Tuning a nanobody against a cupin domain protein

The target is a cupin domain-containing protein from a Chloroflexota bacterium, possibly one domain of it: MNEGPRRSSWNDLKTESLLGGTVKRRYVYGKNAMVAQIWLTKGAEVAEHVHEAEQITQVFTGALRLIFRTTGQTHDVRACEVIVIPPNVPHAAVALEDTYESDTFSPRRDDWINGTDAYLRTPKR

The starting binder is a 118-residue nanobody, numbered sequentially along its chain: QVQLVQSGGGLVQAGGSLRLSCAASVRISSNANMGWYRQAPGKQRELVADIYPGGGKYYADSGKGRFTISRDNAKNTVYLQMNRLKPEDTAVYYCHAYRGVRSDDEAWGQGTQVTVSS

The predicted pose of the binder on its target:
């Protein structure tokens, strides 16, 4: 029922701490899309996962290694670079440096909204 | 060292079903990536299906809609249910497991033959 424009400030949004404090995120979503701001400490690992949402990741500072085991490809995304991860493509990530990046999703990540995103709550080894 | 022990497989007529099982020697399945690969004669080993620590699943196009991967964490076991089998599914099927983004504790099962006759 939220049919009109809704303005928010990033400063007012809750920042969640995940994976033992190695990853922090905050996000805003509408009906069909989601935008997140994400901070990763150097060495942070995001476990292999898959989602319906197409993902556009842009790195503002630092460097993020994306690992695509289904194709055997690895892409290092650095400051001022962007990657498009198609729907339903499994991926994992490693922060090569302290990293600030944004993820855009379509459709929105209902697992984030509903708290069922278990892969972000599993401690790294 | 993690060991993966496979069971299931065998000969089946086209249109039939088989269920492959793979049990790990230690409790790792809740934190591991687990999956199934196959290798047909004269072909490279190819991914068939994966299941990830958070419960996400991936299916290669060759089995999408016909194959189902599942995991029983209490038994340290991953399953591949294969329905509506085709002769093209004939291959040796391998269970695979690894941890983390660096493939720690990587292990392969011994392989099991699946033969689908027309």
């Amino acid at each position: 029922m939220n049919e009109g424009p809704r303005r928010s400030s990033w400063n007012d949004l809750k920042t969640e701490s995940l994976l033992g404090g190695t990853v922090k995120r905050r996000y805003v979503y509408g009906k069909n899309a989601m935008v997140a701001q994400i901070w990763l400490t150097k060495g942070a690992e995001v476990a292999e996962h898959v989602h319906e949402a197409e993902q556009i990741t842009q790195v503002f500072t630092g460097a993020l290694r994306l690992i695509f085991r289904t194709t055997g490809q690895t892409h290092d995304v650095r400051a001022c670079e962007v990657i498009v991860i198609p729907p339903n493509v499994p991926h994992a990530a490693v922060a090569l440096e302290d990293t600030y990046e944004s993820d855009t999703f379509s459709p929105r990540r209902d697992d984030w909204i509903n708290g069922t995103d278990a892969y972000l709550r599993t401690p790294k080894r | 060292q993690v060991q993966l022990v496979q069971s299931g497989g065998g000969l089946v007529q086209a249109g039939g079903s088989l269920r492959l099982s793979c049990a790990a020697s230690v409790r790792i399945s809740s934190n591991a990536n687990m999956g199934w690969y196959r290798q047909a004669p004269g072909k490279q080993r190819e991914l068939v299906a994966d299941i990830y620590p958070g419960g996400g699943k991936y299916y290669a196009d060759s089995g999408k809609g016909r194959f189902t991967i599942s995991r029983d964490n209490a038994k340290n076991t991953v399953y591949l249910q294969m329905n509506r089998l085709k002769p093209e599914d004939t291959a040796v099927y391998y269970c695979h497991a690894y941890r983390g983004v660096r493939s720690d504790d990587e292990a392969w099962g011994q392989g099991t033959q699946v033969t689908v006759s027309s």

The site spanned the target's strand residues E45, I67, A92 and V94, loop residues including E48, V50, R69, T70 and P90, and the stretch from A118 to R125. At the start, the binder's framework L47 lay against target T70. In CDR2, Y52 rested on E48, V50 and P90, and Y58 on T70 and P90. In CDR3, Y98, S103 and the V101 backbone hydrogen-bonded to target R69, while the V101 side chain met E45, I67, A92 and V94. The structures here were computed, not measured, so every effect on binding is a prediction.

Trial 1 changed N to S at position 31 (CDR1), Y to L at 58, G to R at 100 and D to L at 104 (both CDR3). It ranked far lower, and no reliable binding pose emerged. Of the replaced residues, only Y58 had made substantial contact, so losing its ring is a plausible cause, though the mutations were not separated.

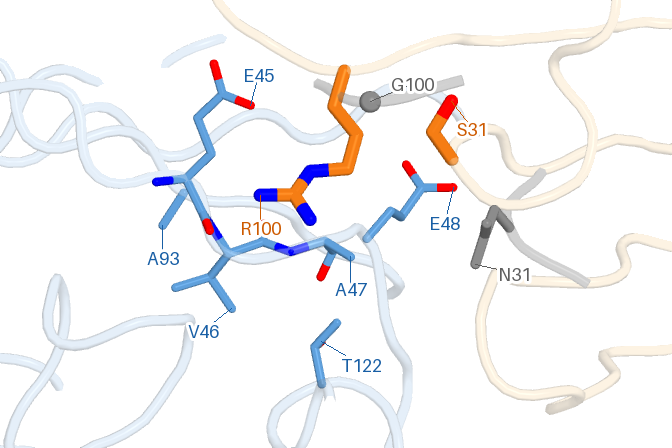
G to R at 100 and N to S at 31 with target E45, E48 and T122; old side chains are gray, new ones orange and target residues blue. Throughout, dashed lines are the polar contacts of just the one model drawn; some don't hold up in repeat predictions, and the text doesn't count them.

Trial 2 made a single mutation, Y to R at position 58, and predicted affinity was lower. The complex could not be modelled with confidence. A flexible, charged arginine probably substitutes poorly for a flat ring lying over target T70 and P90.

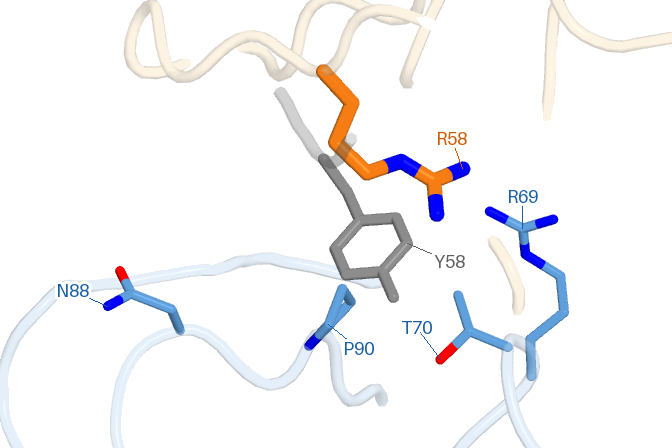
Y to R at 58 with target R69, T70 and P90.

Trial 3 combined Y to R at position 52 with three CDR3 mutations: Y to L at 98, R to Q at 99 and S to R at 103. The modelled interface deteriorated sharply, leaving no dependable pose. The set removed the ring on target E48, V50 and P90 along with side chains that hydrogen-bonded to R69, and any of these losses could have mattered.

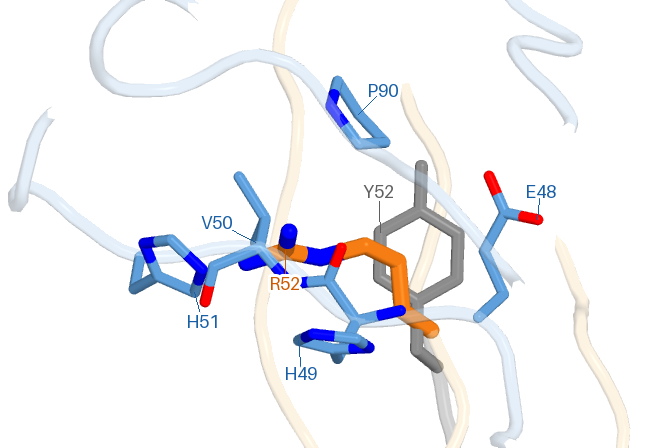
Y to R at 52, laid onto the earlier design's pose, with target E48, V50 and P90.

Trial 4 changed G to N at position 56 (CDR2), Y to L at 98, S to E at 103 and D to A at 104. This was predicted to weaken binding greatly, and the pose was uncertain. Glutamate might look like a natural partner for target R69, but it did not rescue a design whose leucine at 98 could not supply tyrosine's hydrogen bond.

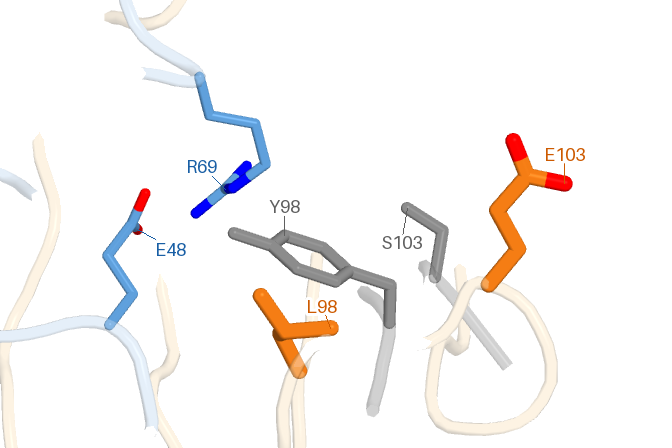
Y to L at 98 and S to E at 103 with target E48 and R69.

Trial 5 paired G to N at position 56 with S to D at 103, and ranked lower. Where glycine had only grazed target V50, N56 packed against it and hydrogen-bonded to its backbone. Binder N31 also reached T122, and framework Y37 bonded to R69. However, D103 lost serine's bond to R69, and binder D50 came close to target E48. That loss and the like-charge repulsion may have outweighed the gains.

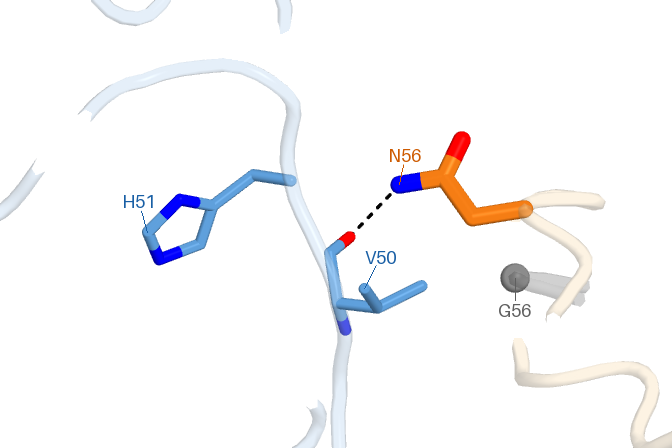
G to N at 56 with target V50 and H51.

Trial 6 changed D to E at position 104. Predicted affinity was higher, and this became the working design. Neither residue held a steady target contact, so the contacts at 104 do not explain the gain. In this model, though, binder N31 lay against target T122 and K124 and hydrogen-bonded to the backbone of P123 and K124.

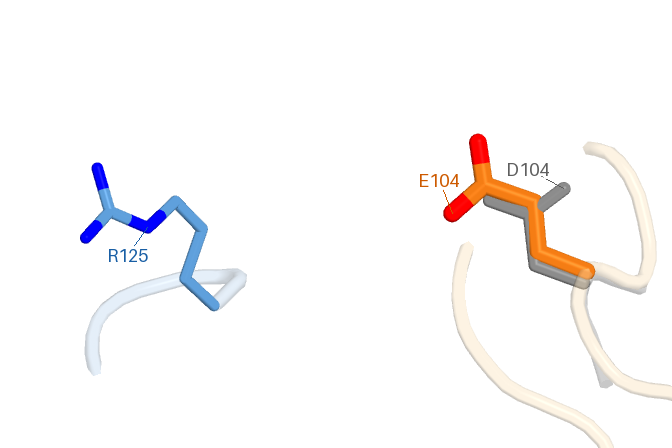
D to E at 104 with target R125.

Trial 7 changed N to L at position 31, K to T at 57 (CDR2), R to W at 99 and S to E at 103. It was predicted to destabilize the complex severely, and gave no credible pose. Leucine lacks asparagine's hydrogen-bonding group, and S103, which had bonded to target R69, was gone too. K57 and R99 had only brushed V50 and K124, respectively.

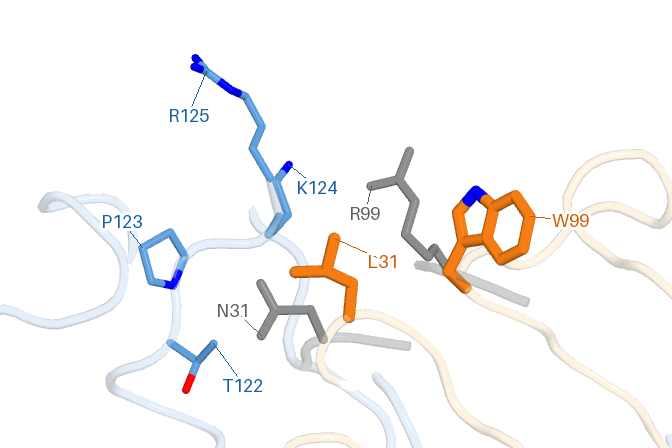
N to L at 31 and R to W at 99, laid onto the earlier design's pose, with target T122 to R125.

Trial 8 introduced N to D at position 31, Y to F at 58, Y to S at 98 and E to Q at 106 (CDR3). The variant ranked much lower and could not be placed reliably. Phenylalanine kept a ring at 58, whereas serine at 98 gave up the bulk that had leaned on target R69. The latter is a reasonable suspect, but was not tested alone.

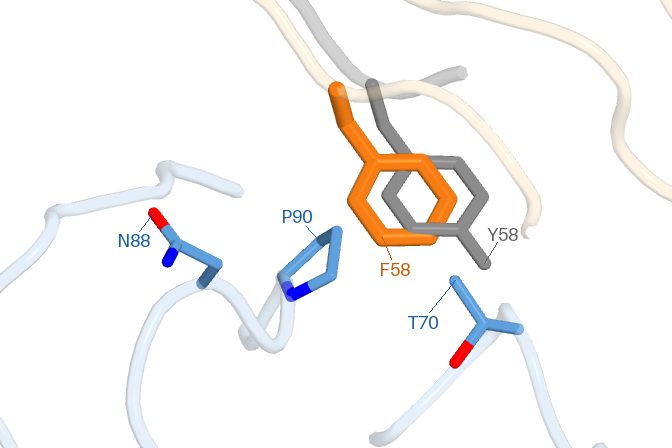
Y to F at 58 with target T70, N88 and P90.

Trial 9 changed P to A at position 53 (CDR2), Y to L at 58, R to K at 99 and S to D at 103. Predicted affinity was far lower, with no settled pose. P53 and R99 had been marginal contacts, which points tentatively to losing the ring over target T70 and P90 or serine's bond to R69.

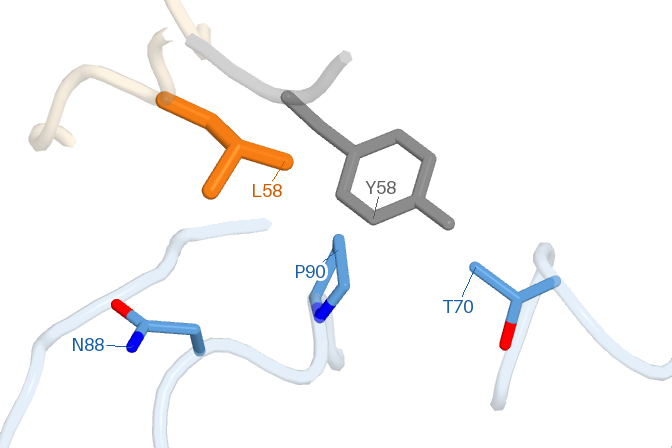
Y to L at 58 with target T70, N88 and P90.

Trial 10 made two CDR1 mutations, S to K at position 30 and N to S at 31. The ranking was essentially unchanged, so they were not kept. Lysine merely skimmed target T122, as serine had. S31 gave up asparagine's packing and hydrogen bonds, while binder V101 gained contact with I67. The N31 contacts therefore looked dispensable.

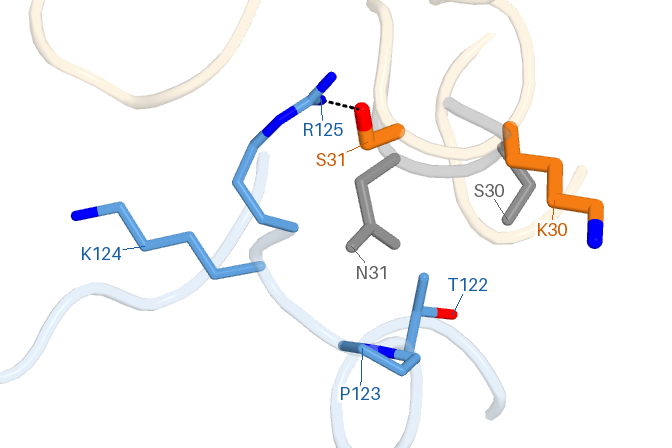
N to S at 31 and S to K at 30 with target T122 to R125.

Trial 11 changed K to L at position 57 and Y to G at 58, and the modelled interface deteriorated badly. No trustworthy pose remained. K57 had hardly met target V50, so the likelier cause was leaving no side chain at 58 to cover T70 and P90.

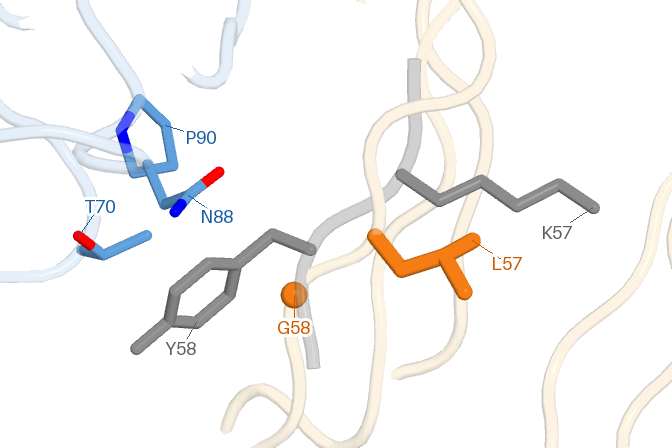
Y to G at 58 and K to L at 57 with target T70, N88 and P90.

Trial 12 paired P to I at position 53 with S to A at 103. The pair was predicted to strengthen binding and joined the working design. Proline had sat at the fringe of target A47, E48 and Y119, whereas isoleucine packed against A47 and T122. Binder V101 also gained contact with A92. Alanine could not hydrogen-bond to R69 as serine had, so that bond was evidently expendable here, perhaps offset by the added nonpolar packing.

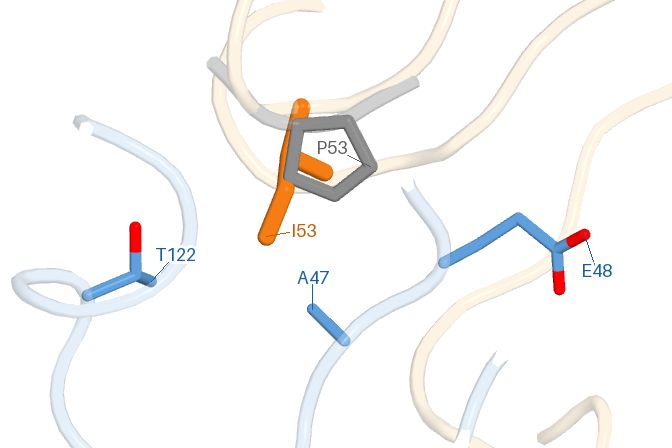
P to I at 53 with target A47, E48 and T122.

Trial 13 changed only Y to Q at position 52. Predicted affinity was much lower, and the model found no convincing pose. Glutamine can hydrogen-bond but offers no broad, flat face, which suggests that the ring's packing across target E48, V50 and P90 was central.

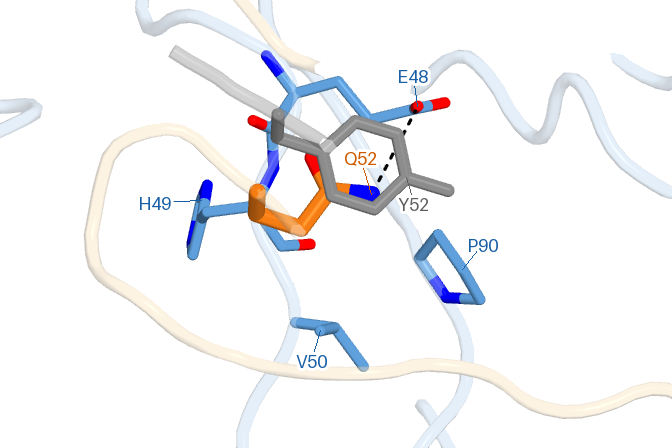
Y to Q at 52 with target E48, V50 and P90.

Trial 14 changed R to T at position 99 and V to F at 101, and ranked far lower. Position 99 stayed peripheral. Phenylalanine kept valine's contacts with target E45, A92 and V94 and added I67, and binder N33 bonded to the E48 backbone. But binder I53 traded A47 for A118, and D50 approached the like-charged target E48. The larger ring may have pushed the binder out of its fit.

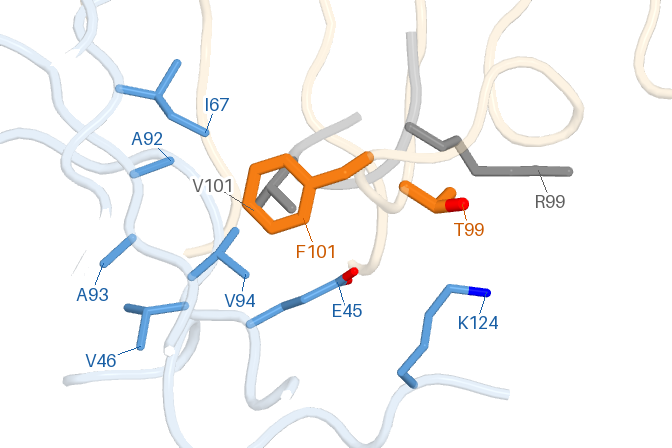
V to F at 101 and R to T at 99 with target E45, I67, A92, V94 and K124.

Trial 15 combined Y to D at position 52 with Y to H at 58. This was predicted to destabilize the complex greatly, and no clear pose was found. Both tyrosines on target P90 gave way to smaller, more polar residues, and aspartate would have brought negative charge near E48.

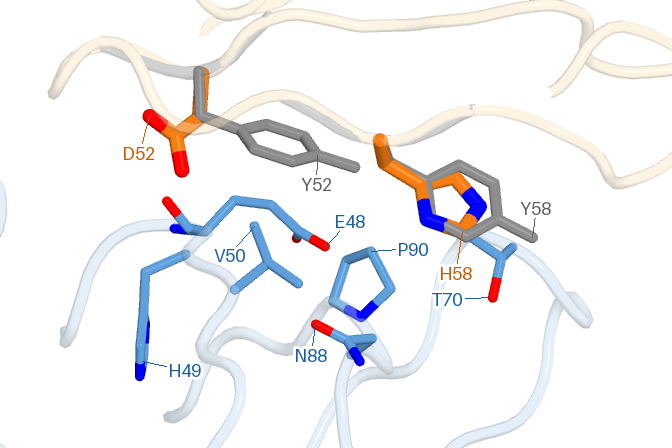
Y to D at 52 and Y to H at 58, laid onto the earlier design's pose, with target E48, V50, T70 and P90.

Trial 16 changed Y to W at position 58. Predicted affinity stayed about level, and the working design kept its tyrosine. Tryptophan covered the same target T70 and P90, suggesting that either large aromatic suits this patch.

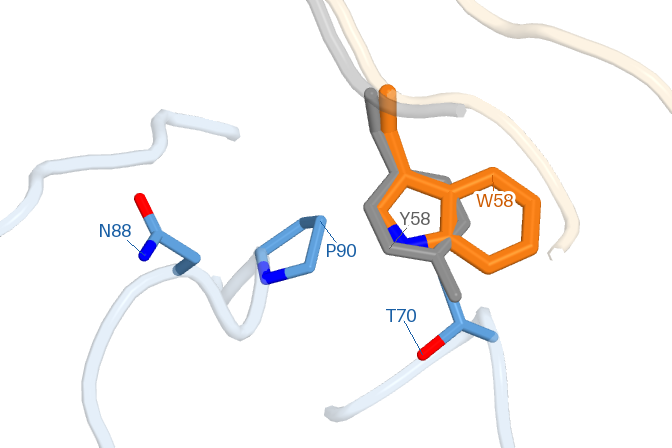
Y to W at 58 with target T70, N88 and P90.

Trial 17 changed S to G at position 30, A to M at 32 (CDR1), Y to W at 58 and A to Y at 103. The modelled interface improved, and all four were kept. G30 only grazed target T122, M32 made no lasting contact, and W58 stayed on T70 and P90. Y103 hydrogen-bonded to R69, which alanine had scarcely reached. Binder Y37, L47 and D50 now packed against R69 too, although V101 lost A92. Since W58 alone had been neutral, tighter enclosure of R69 is a plausible explanation, but no single mutation can take the credit.

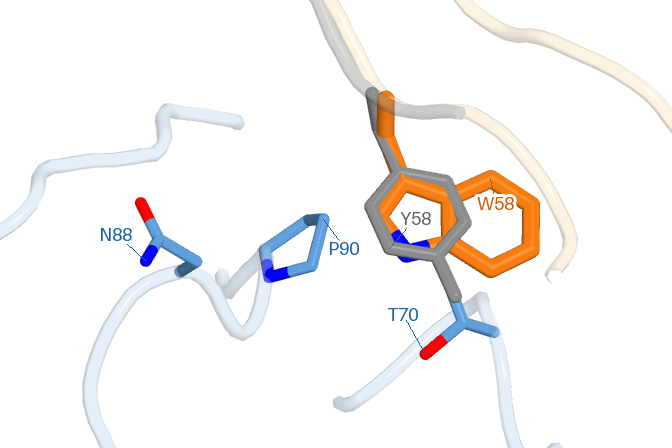
Y to W at 58 with target T70, N88 and P90.

That design was the best overall and ranked far higher than the start, with a confidently predicted interface. It carried G30, M32, I53, W58, Y103 and E104: QVQLVQSGGGLVQAGGSLRLSCAASVRISGNMNMGWYRQAPGKQRELVADIYIGGGKWYADSGKGRFTISRDNAKNTVYLQMNRLKPEDTAVYYCHAYRGVRYEDEAWGQGTQVTVSS

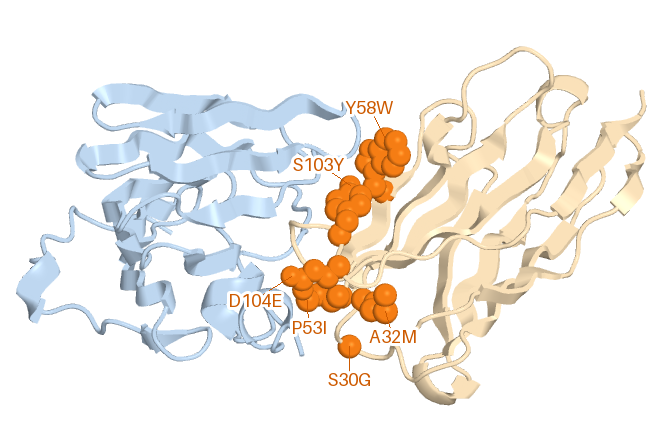
The whole final complex, with the target pale blue, the binder pale orange and side chains that differ from the start as orange spheres.

The predictions favor a binder that surrounds target R69 with aromatic and hydrogen-bonding side chains. In the best model, binder Y37, H96, Y98 and Y103 hydrogen-bonded to it, D50 formed a salt bridge, and L47 packed alongside. Around target P90, they favor tyrosine at binder position 52 and tyrosine or tryptophan at 58, the best-isolated preferences here. Isoleucine at 53 appears to suit target A47 and T122, and compact valine at 101 suits E45 and V94. At the edges, binder R102 paired with target E45 and E104 with K124, while R99 bonded to the K124 backbone despite lying near the like-charged R125.

The predictions argue against glutamine at binder position 52, arginine at 58, and probably any loss of those rings. On weaker evidence, since these changes never came alone, they also disfavor replacing Y98, adding bulk at 101, putting a charge at 103, or bringing binder D50 close to target E48.